# Shaping an antibody Fv against a polyhydroxyalkanoic acid system family protein

The target, from Candidatus Accumulibacter: MSDIIIRRQHGKSLAEARASAEHMASELNEEFDLSYHWDGDVMRFKRPGVAGDLSVDDQQVALNIRLGFLLFALKPTIEREIHRFFDENFPS

The starting Fv, VH and VL: VH: EVQLQQSGPELVKPGASVKISCKASGYNLANDTMNWVKQSHGKNLEWIGLIYLLNGKARYNQKFKGKATLTVDKSSRTAYMELLSLTSEDSAVYYCARLDVIDIDVMVWGAGTTVTVSS VL: DIQMTQTTSSLSASLGDRVTISCRASQDLFLLLHWYQQKPDGTVNLLIFYISKLHSGVPSRFSGSGSGTDYSLTISNLEQEDIATYFCQQNFYSQMTFGGGTKLEIK

A model of the two together, with the target as the first chain:
Amino acid sequence: MSDIIIRRQHGKSLAEARASAEHMASELNEEFDLSYHWDGDVMRFKRPGVAGDLSVDDQQVALNIRLGFLLFALKPTIEREIHRFFDENFPS
Amino acid sequence: EVQLQQSGPELVKPGASVKISCKASGYNLANDTMNWVKQSHGKNLEWIGLIYLLNGKARYNQKFKGKATLTVDKSSRTAYMELLSLTSEDSAVYYCARLDVIDIDVMVWGAGTTVTVSS
Amino acid sequence: DIQMTQTTSSLSASLGDRVTISCRASQDLFLLLHWYQQKPDGTVNLLIFYISKLHSGVPSRFSGSGSGTDYSLTISNLEQEDIATYFCQQNFYSQMTFGGGTKLEIK
């Protein structure tokens, strides 16, 4: 069951959307030590206490995140930061 | 360096309540939780719940809802656990443990408070 | 609820031995698996966090390993001070849970 779910229409080609997702993941890795790998068009990512996936198709990008119990008090802050990264990489 | 000082042992009668304390010394409270753990007869450790030191909000193991109440006094850096309607099953050593929600390697345990419920 | 199982409740070994203590979780812990040492006087200390990272001041003869649902604590070159009970613990799911503990004694 996901704790944070974000879905957006991206208005890009699949290749462009995938490149934007890769850039976002690289920034998250640098800033939060969040590792990732691609499994087809689905990115799997994790760090201690955070796990999730980001899927990309030719219309939308979808993010699902599970948070460890102790991070639940920080959920609003985490979600706000994720939206900031989405806004930077998938501007609408 | 963080240290936790727990209140002394308690001998109480069935049906009574008891309130035990855990005083923290240290400097960073922003992400800290005070956790409480029960250990009966040297057996398994059971997590009772936690309280966020910054805002006083508590979360409980469902098993202990109605049994335990967690509070904090920020000015004295002291967390409290009150146990209600005591029975012999509540006889145990109770530990407090301070945990940073972001960085687990700062977890510190108190020495424990023995609560003995006898008729 | 997430179950943490330490199937060996008691273990006897000789000084200098290498011992391994096992812990199994009912589900993946997403790296949030930790080991604690409880000395005979009741003192509890963190040994290893995030599966394999040694807490500051812990001797290098302690090591942790595992992934997914299966985890191990290893003590190489066992010393007298290692007499203790060892608990695994998870804190990813809605409540923290501990394994049942493994009591280590010296023969």
């Amino acid at each position: 069951m996901s704790d944070i779910i974000i879905r957006r229409q991206h208005g890009k080609s699949l290749a462009e959307a995938r490149a934007s997702a890769e850039h976002m993941a690289s920034e998250l890795n640098e800033e939060f030590d969040l590792s990732y790998h691609w499994d087809g068009d689905v990115m799997r990512f994790k760090r201690p206490g955070v796990a999730g996936d980001l899927s990309v198709d030719d219309q939308q990008v979808a993010l699902n995140i599970r948070l460890g119990f102790l991070l639940f008090a920080l959920k609003p802050t985490i979600e706000r930061e994720i939206h900031r990264f989405f806004d930077e990489n998938f501007p609408s | 360096e963080v240290q936790l000082q727990q209140s002394g042992p308690e001998l109480v009668k069935p049906g009574a309540s008891v309130k035990i304390s855990c005083k923290a010394s240290g400097y960073n409270l922003a992400n800290d939780t005070m956790n409480w753990v029960k250990q009966s007869h040297g057996k398994n450790l059971e997590w009772i719940g936690l309280i966020y030191l910054l805002n006083g909000k508590a979360r409980y193991n469902q098993k202990f809802k109605g049994k335990a109440t967690l509070t904090v006094d920020k000015s004295s850096r002291t967390a409290y656990m009150e146990l209600l309607s005591l029975t012999s099953e509540d006889s145990a050593v109770y530990y407090c443990a301070r945990l940073d929600v972001i960085d687990i390697d700062v977890m510190v345990w108190g020495a424990g408070t023995t609560v003995t419920v006898s008729s | 609820d997430i179950q943490m199982t330490q199937t060996t409740s008691s273990l006897s070994a000789s000084l200098g031995d290498r011992v391994t203590i096992s812990c199994r979780a009912s589900q993946d812990l997403f790296l949030l698996l930790h080991w604690y040492q409880q000395k005979p006087d009741g003192t509890v200390n963190l040994l290893i966090f995030y599966i394999s990272k040694l807490h500051s001041g812990v001797p290098s003869r302690f090591s942790g390993s595992g992934s997914g649902t299966d985890y191990s604590l290893t003590i190489s070159n066992l010393e007298q001070e290692d007499i203790a009970t060892y608990f695994c613990q998870q804190n990813f799911y809605s409540q923290m849970t501990f394994g049942g503990g493994t009591k280590l004694e010296i023969k």

The site joins two stretches of the target. One runs from Lys46 to Ala51 around a loop at Pro48 and Gly49. The other runs from Arg66 to Leu74 and includes a hydrophobic helical turn, Phe69 to Phe72. At the start, VL covers the first stretch and both chains meet the second.

Every structure here is a model, and every gain or loss in binding is computed from the modelled interface, not measured. Each step makes replacements in the parent, the best design so far. Numbering is sequential along each chain.

## The light-chain loops and neighbouring VH positions

What happens when VH Y52M is combined with VL L32F, F92H and S94G?

The result is a predicted loss. In the parent, VL Phe92 of CDR-L3 lies against target Gly49, Arg66, Leu67 and Gly68, and its backbone hydrogen-bonds to that of Phe69. VL Leu32 covers target Pro48 and Gly49, VH Tyr52 meets target Ala73, and VL Ser94 grazes target Phe69. The variant cannot be placed reliably on the target. A more polar histidine may suit position 92 poorly, but no replacement is tested alone.

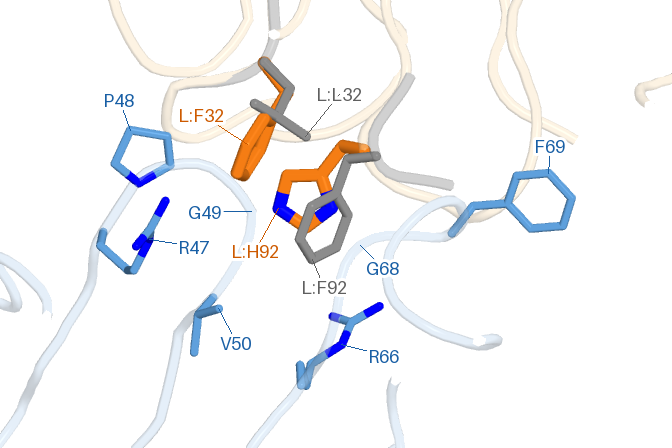
VL F92H and L32F, laid onto the parent's pose near target Pro48, Gly49, Arg66 and Phe69, with old side chains gray, new ones orange and target residues blue. These views use one predicted model apiece and draw its polar contacts as dashes; only those that persist from model to model count as bonds in the text.

What does VL M96A do on its own?

It brings a predicted gain and is carried forward. Met96 in CDR-L3 rests on target Leu70, whereas alanine only brushes target Phe69, and VH Leu99 also loosens its hold on that leucine. Reduced contact does not itself explain the gain, though the long methionine may have crowded the helical turn.

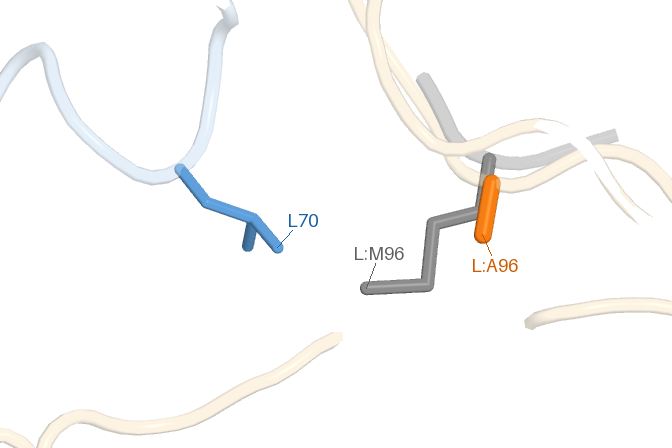
VL M96A beside target Leu70.

How do VH R59N and L99V fare with VL L32T and F92Y?

They produce a large predicted loss, and the parent stays. Beforehand, VH Arg59 leans on target Phe69, VH Leu99 skims target Leu70, and VL Leu32 and Phe92 both meet target Gly49. Afterwards there is no dependable binding arrangement to inspect. Shortening three side chains may remove too much nonpolar surface, although the added tyrosine hydroxyl could also matter.

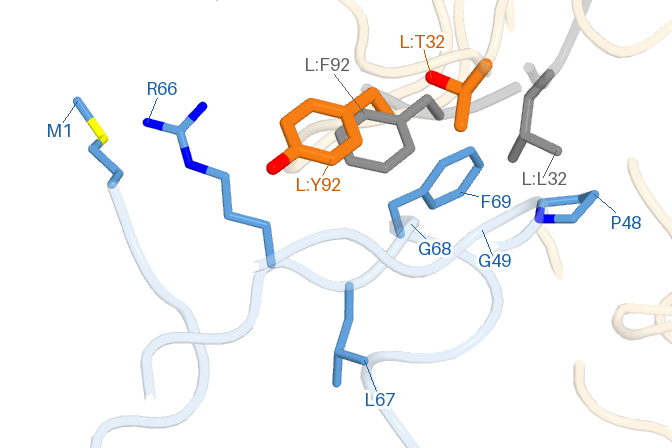
VL F92Y and L32T with target Pro48, Gly49 and Arg66 to Phe69.

What about VH N55S together with VL L32M, N91A and F92W?

This step is a predicted gain, and all four replacements enter the parent. VL Trp92 keeps the phenylalanine's contacts and backbone hydrogen bond, and its larger ring also reaches target Val50 and Ala51. Glycines leave the backbone exposed, so a broad, flat ring plausibly suits target Gly49 and Gly68. VL Met32 covers target Pro48 and Gly49 as leucine did. VL Ala91 trades asparagine's packing against target Leu70 for glancing contact with it and Phe69.

VH position 55 has no lasting contact either way. Nearby, VH Leu50 and Arg59 leave target Phe69, VH Leu50 and Tyr52 engage target Phe72, and the tyrosine also reaches target Leu74. The credit cannot be divided among the replacements.

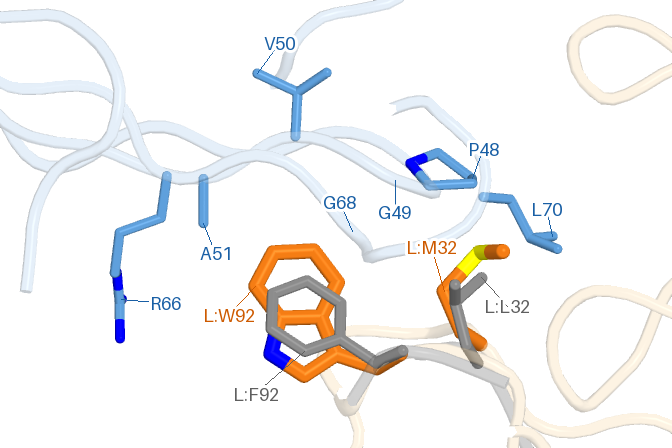
VL F92W and L32M with target Pro48 to Ala51, Arg66 and Gly68.

What follows from VH K57F and R59Y plus VL F30Q and W92R?

A large loss is predicted, and the set is dropped. In the parent, VH Lys57 and Arg59 both lie against target Phe72, with the lysine also on Ala73, and VL Phe30 rests on target Arg66. The variant has no trustworthy placement. Exchanging VL Trp92 for arginine removes a broad ring and could put positive charge beside target Arg66, which is one possible cause among several.

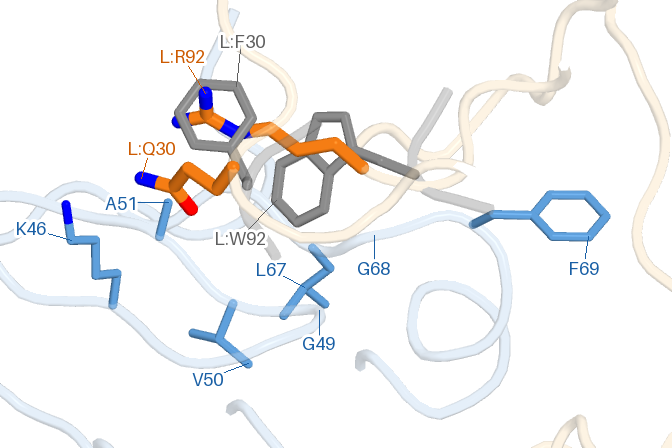
VL W92R and F30Q with target Lys46, Gly49 to Ala51 and Leu67 to Phe69.

How does the design respond to VL A91F?

It suffers a large predicted loss. Ala91 in CDR-L3 sits just within reach of target Phe69 and Leu70, and with phenylalanine there the model finds no convincing complex. Despite the hydrophobic neighbours, there is probably no room for a ring.

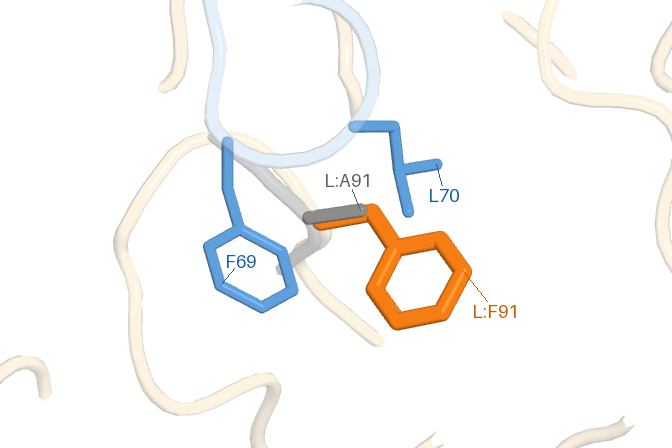
VL A91F beside target Phe69 and Leu70.

## CDR-H2 beside the helical turn

What is the effect of VH A58P?

The effect is a predicted loss. Alanine's faint contact with target Phe72 disappears, VH Leu50 and Tyr52 come off that same ring, and the tyrosine also leaves target Leu74. Proline restricts the backbone and lacks an amide hydrogen, so it may distort this part of CDR-H2 and shift its neighbours.

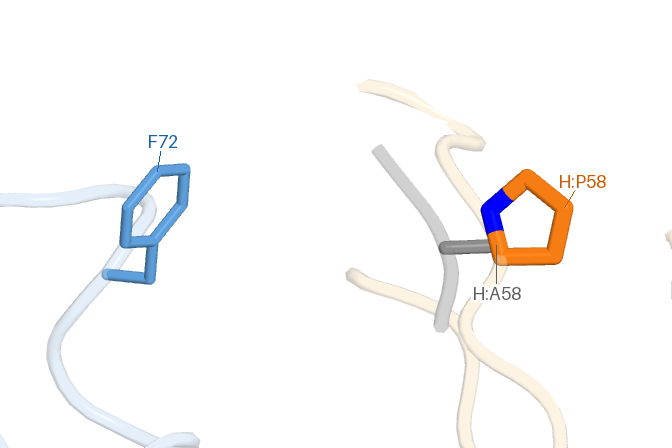
VH A58P near target Phe72.

And VH A58T at the same position?

Predicted binding is essentially unchanged, so alanine stays. Threonine grazes target Phe72 just as alanine does. Since a somewhat larger side chain is tolerated, proline's cost more likely comes from its backbone geometry than its size.

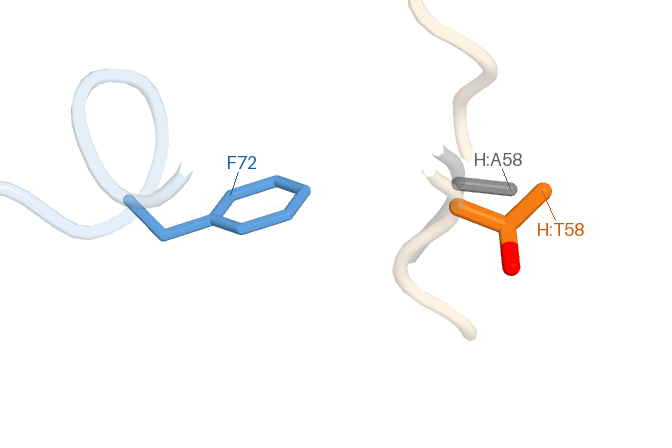
VH A58T near target Phe72.

## The VL face

What comes of VL F30M, L31M, Y50D and A96P together?

They give a large predicted loss, although the Fv still sits on the target. In CDR-L1, position 30 moves from target Arg66 to Ala51, and position 31 adds target Lys46 to Arg47 and Pro48. VL Asp50 still meets target Pro48, and VL Pro96 still meets target Phe69.

Across the interface, VH Leu50 and Tyr52 release target Phe72, the tyrosine loses a hydrogen bond to the backbone of target Leu70, and VH Leu50 and Arg59 settle on target Phe69. These shifts may contribute. So may VL Y50D, since an aromatic ring generally partners proline better than a carboxylate does.

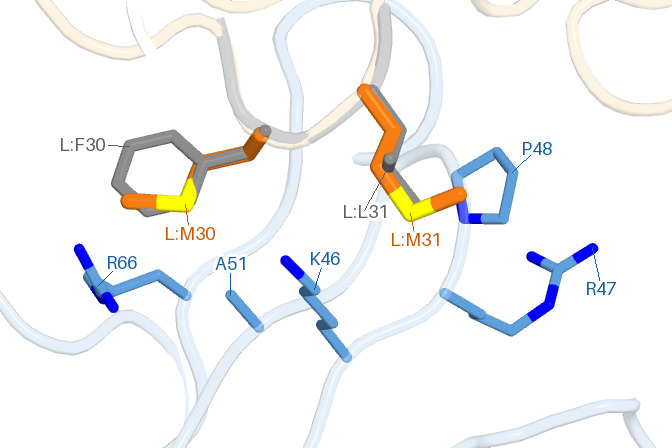
VL F30M and L31M with target Lys46, Arg47, Pro48, Ala51 and Arg66.

How does VL A91Y compare with the parent?

The prediction is a large loss. Alanine's light touch on target Phe69 and Leu70 gives way to a complex too uncertain to describe. Tyrosine and phenylalanine each have this effect alone, which points to their shared bulk as the likely problem.

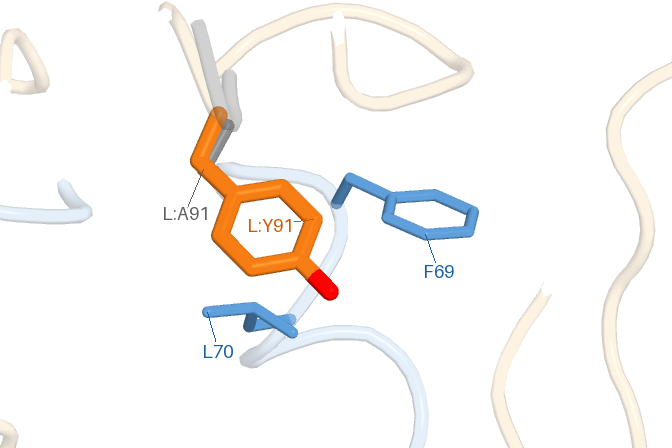
VL A91Y beside target Phe69 and Leu70.

## CDR-H3 and CDR-H1

What do VH V101I and I102L do alongside VL Y93D?

They yield a predicted gain and form the new parent. In CDR-H3, Val101 lies on target Leu70 and Leu71, while its replacement spans Leu70 and Leu74. VH position 102 goes from brushing target Leu71 to resting on Leu74. VL position 93 only skims target Phe69 with either side chain.

Elsewhere, VL Leu31 picks up target Lys46 and VL Ser94 closes on target Phe69, while VH Leu50 and Tyr52 give up target Phe72 and the tyrosine leaves Leu74. The reshaped aliphatic pair may fit the target's leucines better, but the aspartate's share is unknown.

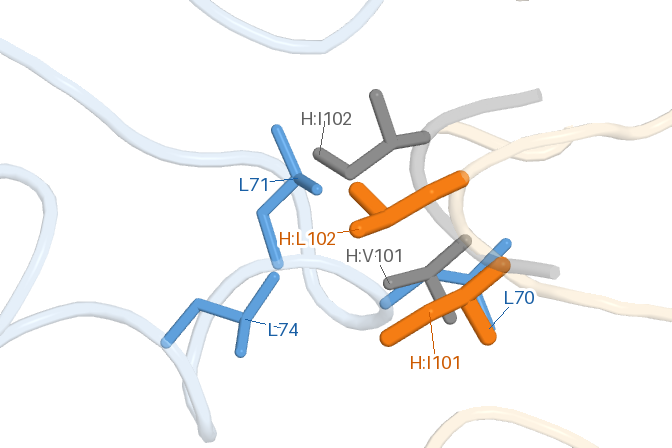
VH V101I and I102L with target Leu70, Leu71 and Leu74.

Where do VH A30K, N31F and I101V with VL W92F lead?

They lead to a large predicted loss, with no reliable fit to examine. In the parent's CDR-H1, Ala30 makes no regular contact and Asn31 grazes target Leu74. The other replacements shrink VH Ile101, on target Leu70 and Leu74, and VL Trp92, on target Gly49 and Arg66 to Gly68. Both restore residues that allowed a complex earlier, so the bulkier CDR-H1 side chains may share the blame.

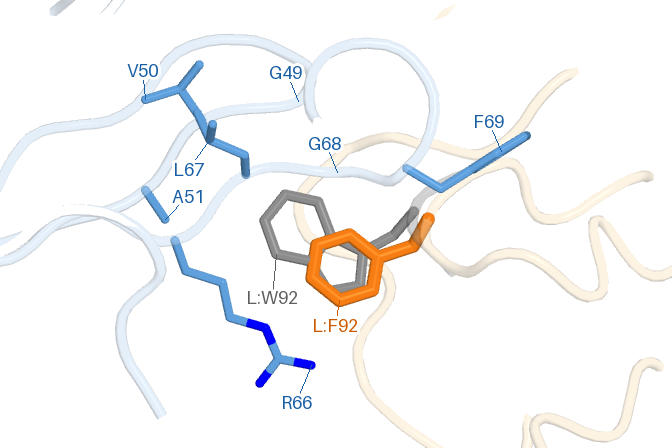
VL W92F with target Gly49 to Ala51 and Arg66 to Phe69.

What does VH A30T do?

It is neutral in the prediction and is not kept. Neither alanine nor threonine holds a contact with the target, consistent with a position outside the binding surface.

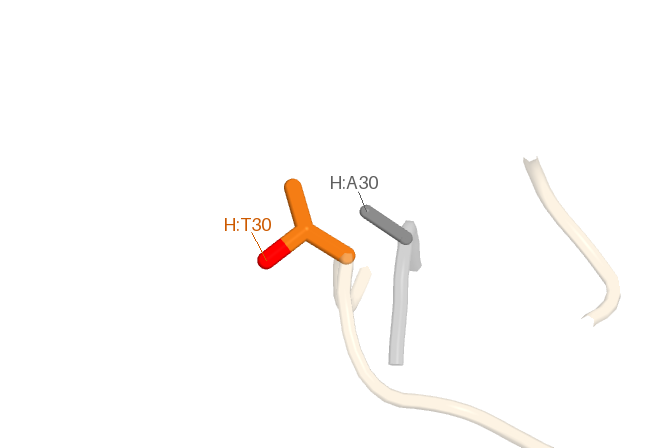
VH A30T, with no target residue close enough to be drawn.

How does VH I104Y turn out?

A gain is predicted, and the tyrosine joins the parent. Isoleucine at this CDR-H3 position has no persistent contact, whereas tyrosine reaches target Leu70. VL Leu31 lets go of target Lys46 at the same time. This replacement is tested alone, and the likely benefit is that its ring covers more of the hydrophobic leucine.

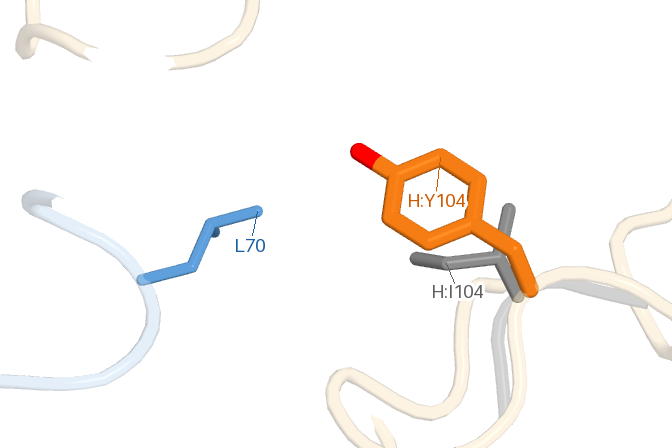
VH I104Y beside target Leu70.

What happens with VH N31A?

It registers a predicted loss, so asparagine stays. The faint contact from this CDR-H1 position to target Leu74 vanishes, while VL Leu31 regains target Lys46. Such small changes do not clearly account for the result.

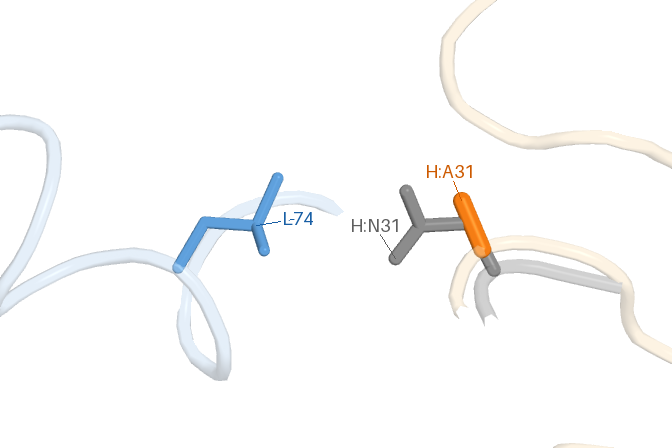
VH N31A near target Leu74.

## The whole interface

The best design carries VH N55S, V101I, I102L and I104Y with VL L32M, N91A, F92W, Y93D and M96A. It shows a large predicted gain over the start, with moderate confidence in the modelled interface.

Its sequence: VH: EVQLQQSGPELVKPGASVKISCKASGYNLANDTMNWVKQSHGKNLEWIGLIYLLSGKARYNQKFKGKATLTVDKSSRTAYMELLSLTSEDSAVYYCARLDILDYDVMVWGAGTTVTVSS VL: DIQMTQTTSSLSASLGDRVTISCRASQDLFLMLHWYQQKPDGTVNLLIFYISKLHSGVPSRFSGSGSGTDYSLTISNLEQEDIATYFCQQAWDSQATFGGGTKLEIK

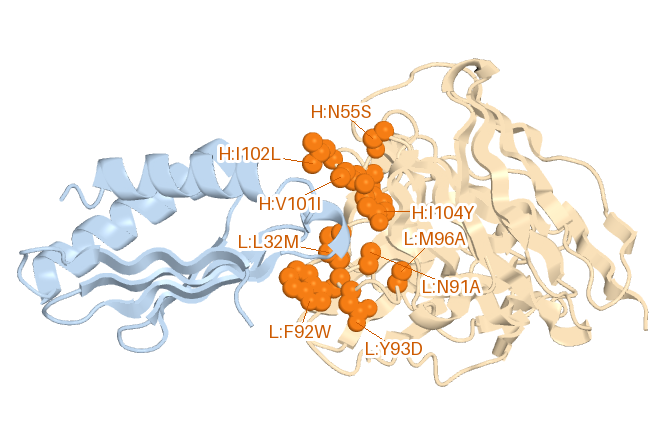
The whole final complex, with the target pale blue, the binder pale orange and side chains that differ from the start as orange spheres.

What does this target want from a binder?

The predictions favor a broad aromatic residue at VL 92, lying across target Gly49 and Arg66 to Gly68 with a backbone hydrogen bond to Phe69, though tryptophan is never tested alone. Nonpolar and aromatic VL Phe30, Leu31, Met32 and Tyr50 surround the target's Pro48 loop. Polar links add to this: VL Asp28 forms a salt bridge with target Lys46, the VL Phe30 backbone bonds to that of target Gly49, and VH Arg59 bonds to the backbone of target Phe69.

Around the helical turn, the predictions favor hydrophobic cover. VH Ile101, Leu102 and Tyr104 together cover target Leu70 and Leu74, while VH Trp47 and VL Ser94 and Ala96 border target Phe69. Small side chains are preferred at VL 91 and 96, probably to leave the turn room.

The clearest things to avoid are aromatic rings at VL 91, proline at VH 58 and alanine at VH 31. Polar or charged substitutes for the rings at VL 50 and 92 also accompany predicted losses, but only in combined steps.